# A nanobody against small ribosomal subunit protein uS5

The target, uS5 from Borreliella burgdorferi: MVDVHAQRKQIEKLISLNRVTKVVKGGRRFSFAAFMVVGDGEGHVGWGFGKANDASDAIKKSLTSARKNLRFVPIRKGTLPHEVIGCFKKAKVLIKPATHGTGVIAGGPVRAVMEALGVHDILSKSLGSNNSMNVVKATFKAFDLVLNAEKVAEMRGKTLKTLWG

The starting nanobody: EVQLVESGGGLVQPGGSLTLSCAASGSDFIIIRWAWYRQAPGKKRELVAGINLVDDTKYMDSVKGRFTISRDNAKNSVYLQMNSLRAEDTAVYYCTATGASLKIGGTRDYWGQGTLVTVSS

In silico complex, binder last:
């Protein structure tokens, strides 16, 4: 049966596909690592990693993993609600909201994430390592900070209501 | 490089059926997503159906229940079974594929030349 959510966009971006050498008893063997970003273009986006002895299987695993790890990121008129910096390992990604018509000014990995997310206007700059997988993970750390700020604002509103009433 | 060749288009009466086929040729690639687009005269190109490596499918609303996309990895091919055809389905249908390659280290989109489907009494 076709998924009833098929009316949403299904955006799949392969961020990297690499051959990885594995040392085993009989010498060297190769495996493949795939890193993928998926989203609906309407605020849901996730990443996934897959490793397999075959490149196709690694990609399949990364896609399945990404679909299971979708998260919601609040979007305000095609952009993010506020400026944020995300960090992962040595990667640092600055993300700034932008006005309508600016477009996505970002390096390739961040651009792919923003397309999958549905952000059309954003300014982004890599401040640290340019490793594509770490840059994507840093971008998702930035998204976690945006979500936490929204939740903190809601909690402060509930706390004030409780105090007064 | 990847070349996409569509086939199966033609003239059919309303209520009839057609099967579109698209085969990819070339080496050193993995197709992670297939799609069919269509474009009628004077209209914008629109996504008809898509399918990925794990058989997730997507259909535009007007073709749901009438069209079925499928793939065959062994033949590097995608198919679009079109049933209960209507005059509104008249368009040039384009096969597309997103291919991954270790040489590129990423993906690239490929387009076929298109095949005409005409639904007319």
């Amino acid at each position: 049966m076709v998924d009833v959510h098929a009316q949403r966009k299904q955006i799949e971006k392969l961020i990297s596909l690499n051959r990885v050498t594995k040392v085993v008893k009989g010498g060297r063997r190769f495996s493949f690592a795939a890193f993928m970003v998926v989203g609906d273009g309407e605020g849901h986006v996730g990443w996934g990693f897959g490793k397999a002895n075959d490149a196709s299987d690694a990609i399949k695993k990364s896609l399945t993993s990404a679909r299971k790890n979708l998260r919601f990121v609040p979007i305000r008129k095609g952009t993010l609600p506020h400026e944020v910096i995300g960090c992962f390992k040595k990667a640092k990604v600055l993300i700034k909201p932008a006005t309508h018509g600016t477009g996505v000014i970002a390096g390739g990995p961040v651009r792919a994430v923003m397309e999958a997310l549905g952000v059309h206007d954003i300014l982004s700059k890599s401040l640290g390592s340019n490793n594509s997988m770490n840059v994507v993970k840093a971008t998702f750390k930035a998204f976690d900070l945006v979500l936490n700020a929204e939740k903190v604002a809601e909690m402060r509103g509930k706390t004030l209501k409780t105090l007064w009433g | 490089e990847v070349q996409l060749v569509e086939s199966g288009g033609g003239l059919v009466q309303p209520g009839g059926s057609l099967t579109l086929s698209c085969a990819a040729s070339g080496s050193d690639f993995i197709i992670i997503r297939w799609a069919w687009y269509r474009q009628a005269p004077g209209k914008k190109r629109e996504l008809v159906a898509g399918i990925n490596l794990v058989d997730d499918t997507k259909y535009m609303d007007s073709v749901k229940g009438r069209f079925t996309i499928s793939r065959d990895n062994a033949k590097n091919s995608v198919y679009l079974q079109m049933n209960s055809l209507r005059a509104e389905d008249t368009a040039v249908y384009y096969c597309t594929a997103t291919g991954a390659s270790l040489k590129i280290g990423g993906t690239r989109d490929y387009w076929g030349q298109g095949t005409l489907v005409t639904v007319s009494s």

The binder's CDR1 and CDR2 lay against a target helix bearing Ile59, Leu63 and Arg67. They also reached the target's strand residue Glu12 and loop residue Arg8, while CDR3 covered target Leu14, Leu17 and Phe32. Numbering is sequential along each chain. All structures and binding outcomes here were predicted, not measured.

## CDR2 and the flanking loops

The first trial, Y59K, replaced a CDR2 tyrosine that had no steady target contact. It was predicted to be neutral for binding, and the starting design remained the reference, the best design so far. Lysine found no partner either, which probably explains the indifference.

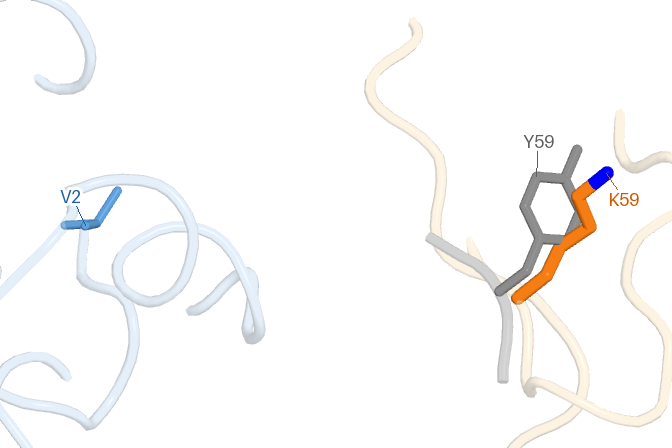
Y59K near target Val2, with the old side chain gray, the new one orange and the target blue. These views use one predicted model apiece and draw its polar contacts as dashes; the description keeps to bonds found in a majority of the models.

R33H, N52K, S101V and T107Y came together. Binder Arg33 had formed a salt bridge with target Glu12, and Asn52 had hydrogen-bonded to that same carboxylate; in CDR3, Ser101 had grazed target Leu17 and Thr107 had rested on Leu14. The modelled complex weakened greatly, and the set was dropped. No reliable pose emerged. Disturbing both partners of Glu12 is a plausible cause, though no replacement was isolated.

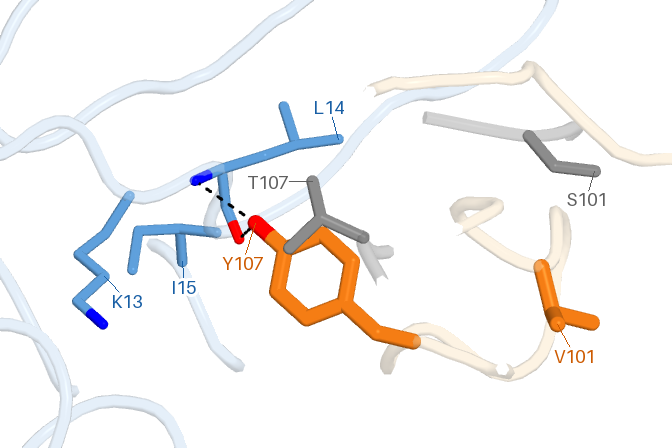
T107Y and S101V, with target Lys13, Leu14 and Ile15.

## CDR2 opposite target Arg67

D56Q and K58Q replaced an aspartate salt-bridged to target Arg67 and a lysine hydrogen-bonded to the backbone of target Arg8. Carrying both, the predicted complex appeared more stable, and this design became the reference. The glutamines only brushed the target, while binder Lys64 settled against target Gln7. Removing a positive charge beside target Arg8 and Lys9 may have helped.

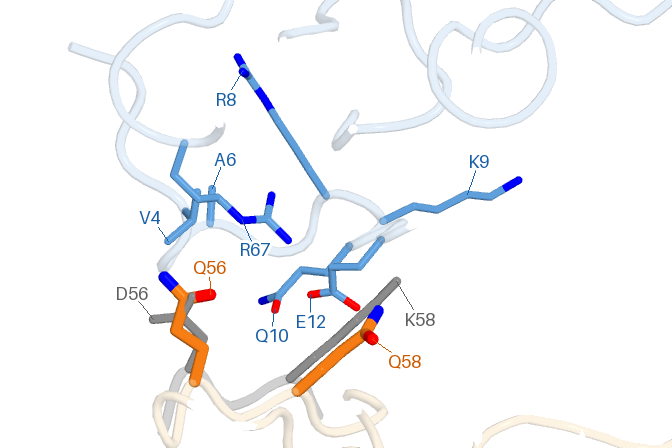
D56Q and K58Q, with target Arg8, Lys9, Gln10, Glu12 and Arg67.

Q56E then changed the glutamine that skimmed target Gln10, Glu12 and Arg67. It was computed to be slightly favorable for binding and was kept. The salt bridge to Arg67 returned, a likely source of the small gain. Binder Gln58 also gained a hydrogen bond to the target's Arg8 backbone, though the Lys64 contact disappeared.

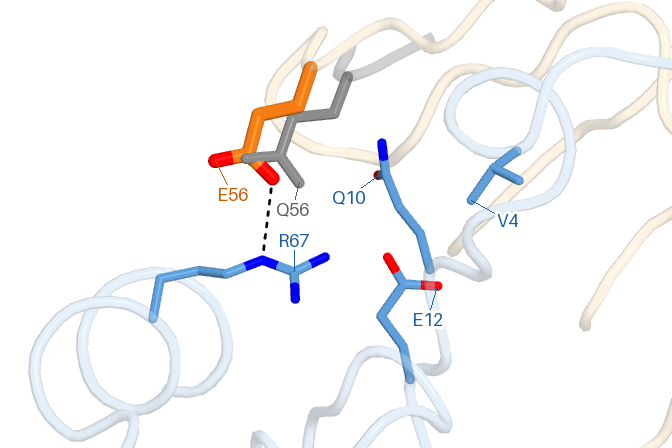
Q56E, with target Gln10, Glu12 and Arg67.

E56F and G106S replaced that bridging glutamate and a CDR3 glycine lying lightly against target Leu14. Owing to the pair, the modelled complex weakened, and the reference stood. Phe56 leaned on target Gln10 and Arg67, and Ser106 still only grazed Leu14. The cost could have come from the lost charge pair or from restricting a flexible glycine.

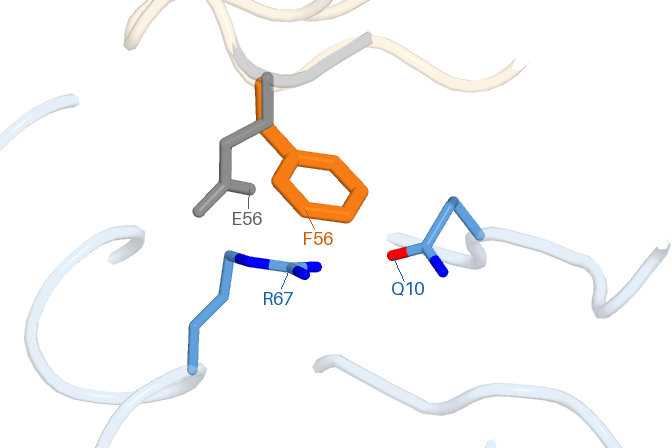
E56F, with target Gln10 and Arg67.

E56F was next paired with Q58N, at a glutamine that touched target Gln10 and bonded to the Arg8 backbone. The predicted complex appeared as stable as the reference, which was retained. Phe56 sat as before, Asn58 kept the hydrogen bond, and target Arg8 gained a backbone hydrogen bond from binder Tyr59 and a salt bridge from binder Asp61. These may have offset the missing Arg67 bridge; phenylalanine was at least tolerable in this setting.

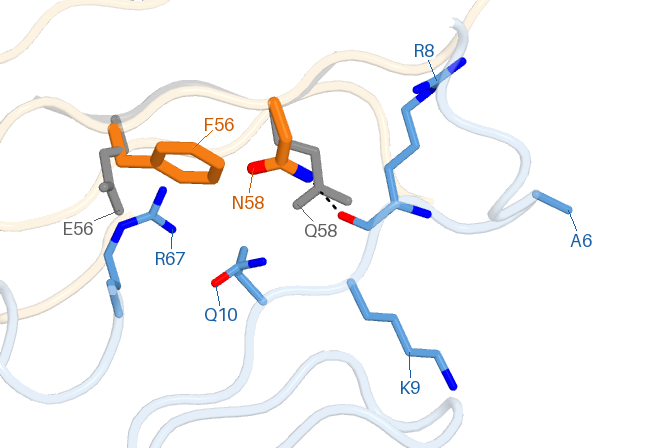
E56F and Q58N, with target Arg8, Lys9, Gln10 and Arg67.

E56D shortened the acid facing target Arg67 by one methylene. It was predicted to be neutral, so glutamate stayed. Aspartate held the salt bridge, although near the like charge of target Glu12. This variant differed from the start only by K58Q, which points to that replacement as the source of the earlier paired gain.

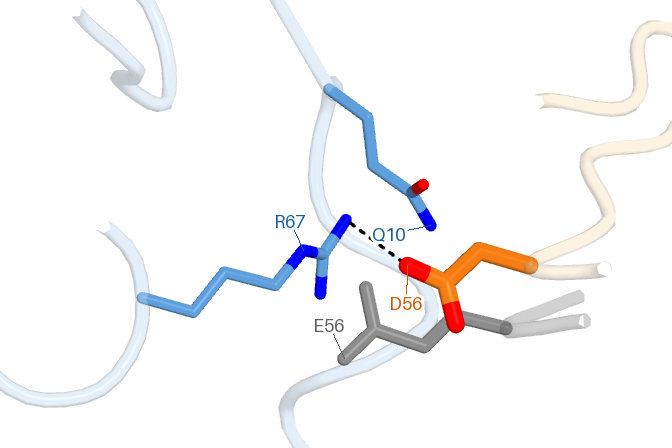
E56D, with target Gln10 and Arg67.

## The helix face and the N-terminal loop

F29V, V54A, D55G and T98S spanned all three CDRs. Val54 had packed against target Lys60 and Leu63, Thr98 had just reached target Glu12, and Phe29 and Asp55 had no lasting contacts. With these four, the modelled complex strengthened, and the design became the reference. Ala54 kept only Leu63, and the other three made no steady contact. The contacts do not explain the gain.

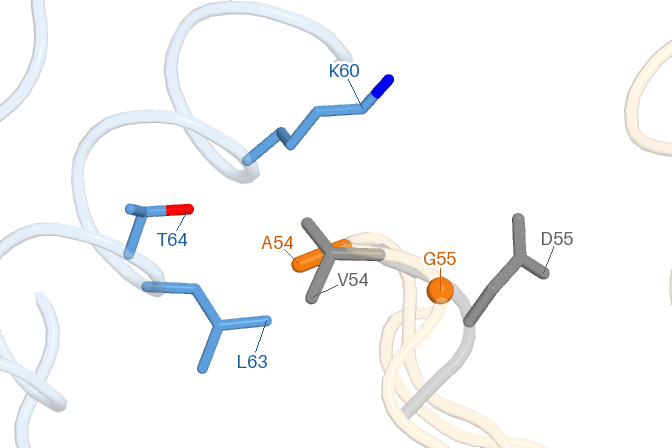
V54A and D55G, with target Lys60, Leu63 and Thr64.

Q58E put an acid where glutamine had met target Gln10 and the Arg8 backbone. The predicted complex appeared slightly more stable, and the replacement was carried forward. Glu58 hydrogen-bonded to the backbone of target Lys9 and Gln10, plausibly because a carboxylate is a good acceptor for backbone amides. Binder Arg33 gave up its bridge to target Glu12 and, along with framework Leu47, packed against target Arg8, bringing two positive charges close.

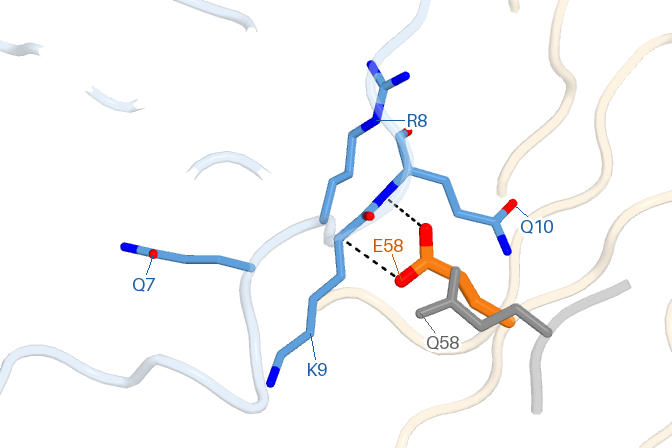
Q58E, with target Gln7, Arg8, Lys9 and Gln10.

E58N exchanged that backbone-bonded glutamate for a shorter, uncharged amide. It was computed to be neutral for binding and was not adopted. Asn58 hardly reached the loop, but binder Arg33 left target Arg8 and recovered its bridge to Glu12. The two arrangements seemed to be worth about the same.

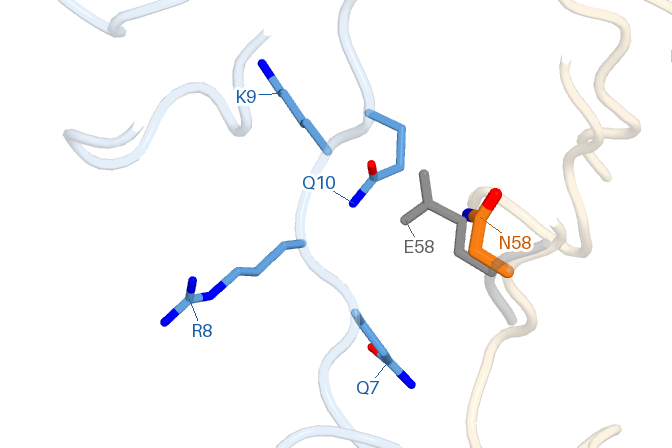
E58N, with target Gln7, Arg8, Lys9 and Gln10.

## Between the helix and the strands

N52Y replaced the binder asparagine that hydrogen-bonded to target Glu12 while lying against Leu63. Owing to this one replacement, the modelled complex weakened sharply, and asparagine was retained. There was no trustworthy pose to inspect, but an aromatic ring probably could not fit where the small amide had linked strand and helix.

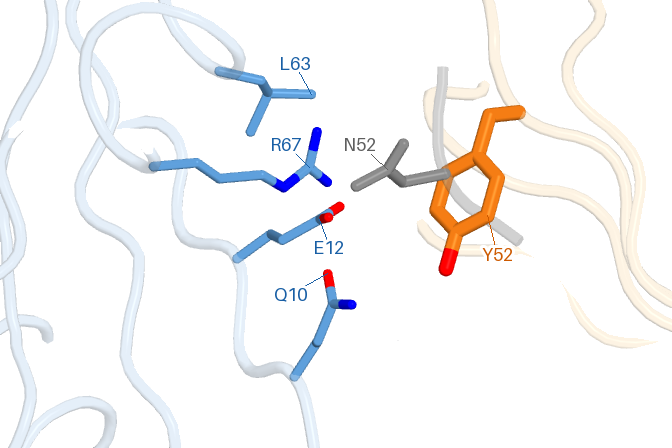
N52Y, with target Gln10, Glu12, Leu63 and Arg67.

I30Q, R33Q, A54Q and S98Q introduced four glutamines. On the target helix, binder Ile30 had covered Ala55, Ser56 and Ile59, and binder Ala54 had touched Leu63. On the target loop, binder Arg33 had engaged Arg8 and Gln10, and binder Ser98 had skimmed Arg8. The predicted complex appeared far less stable than the reference, and the set was discarded. It could not be placed with confidence. Long polar side chains may have spoiled the hydrophobic packing, but the blame cannot be apportioned.

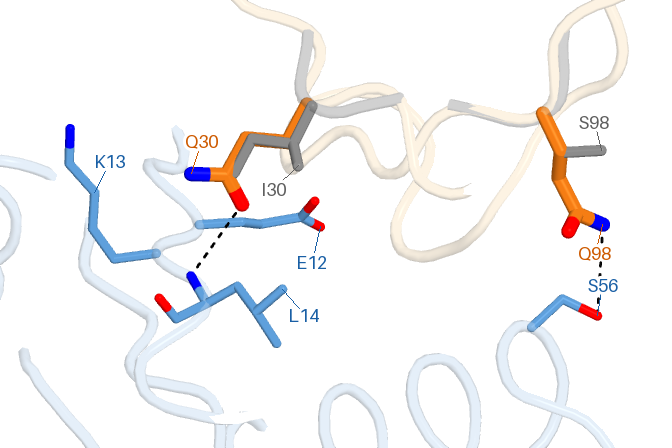
I30Q and S98Q, with the old binder laid onto the new pose beside target Glu12, Lys13, Leu14 and Ser56.

G55L, E58N, A100V and R108L followed. Binder Glu58 had held the target loop's backbone, Ala100 had grazed target Leu14 and Ile59, and Gly55 and Arg108 had no regular partners. The combination was predicted to be neutral, leaving the reference unchanged. Val100 packed against target Leu14 and Leu17, Asn58 rested on target Gln10, and neither new leucine engaged. Added hydrophobic contact may have balanced losses such as that between binder Ile32 and target Met36.

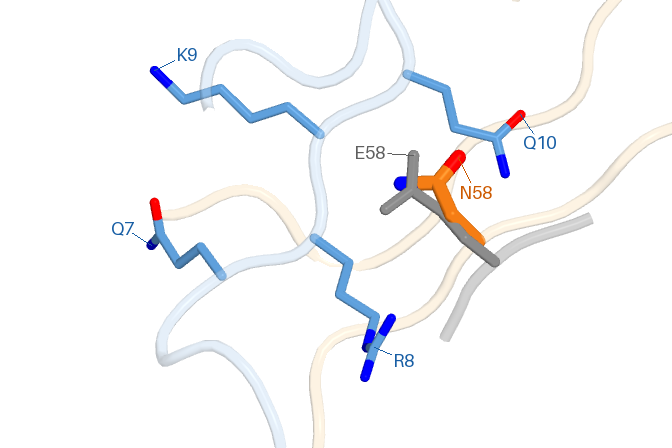
E58N, with target Gln7, Arg8, Lys9 and Gln10.

R33N, N52V, T57Y and E58Q changed the binder asparagine bonded to target Glu12 and three residues hydrogen-bonded to target Gln10, Thr57 doing so through its backbone. The modelled complex weakened greatly, and the reference stayed. No dependable pose resulted. Losing Asn52 may have sufficed, though the loop contacts were altered at the same time.

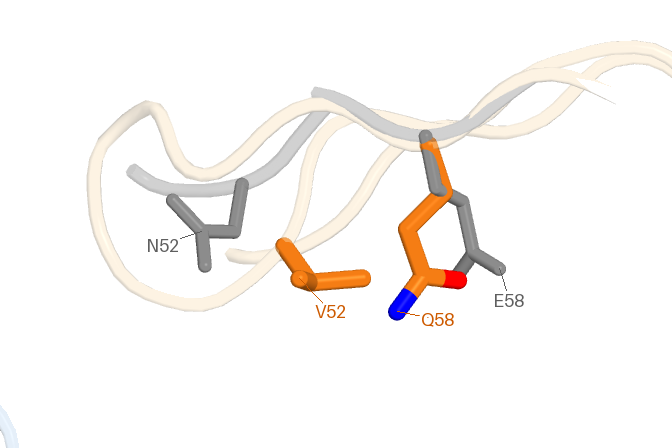
E58Q and N52V, with the old binder laid onto the new pose.

## The interface as a whole

The best design carried F29V, V54A, D55G, D56E, K58E and T98S. It was predicted to bind far better than the start, with a confidently modelled interface.

Its sequence: EVQLVESGGGLVQPGGSLTLSCAASGSDVIIIRWAWYRQAPGKKRELVAGINLAGETEYMDSVKGRFTISRDNAKNSVYLQMNSLRAEDTAVYYCTASGASLKIGGTRDYWGQGTLVTVSS

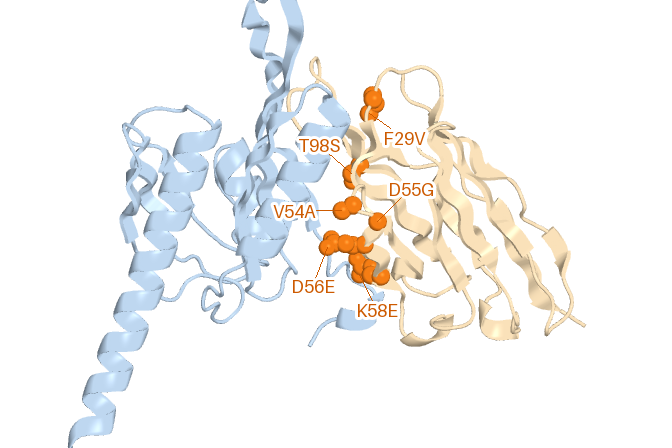
The whole final complex, with the target pale blue, the binder pale orange and side chains that differ from the start as orange spheres.

The predictions favored a binder that covered the target helix around Ile59 and Leu63 with aliphatic side chains, here Ile30, Ile32, Leu53 and Ala54. Binder Leu102 and Thr107 met the target's strands, although none of these six was tested alone. At binder position 52 the predictions favored asparagine, bonded to target Glu12. At 56, either acid suited target Arg67, with a small margin for glutamate over glutamine. At 58, glutamate or a neutral amide suited the basic target loop, which binder Arg33 and Thr57 also held.

The predictions argued against lysine at 58 and, most clearly, tyrosine at 52. Every variant lacking Asn52 or Arg33 fared far worse, though Arg33 was only ever replaced alongside other residues.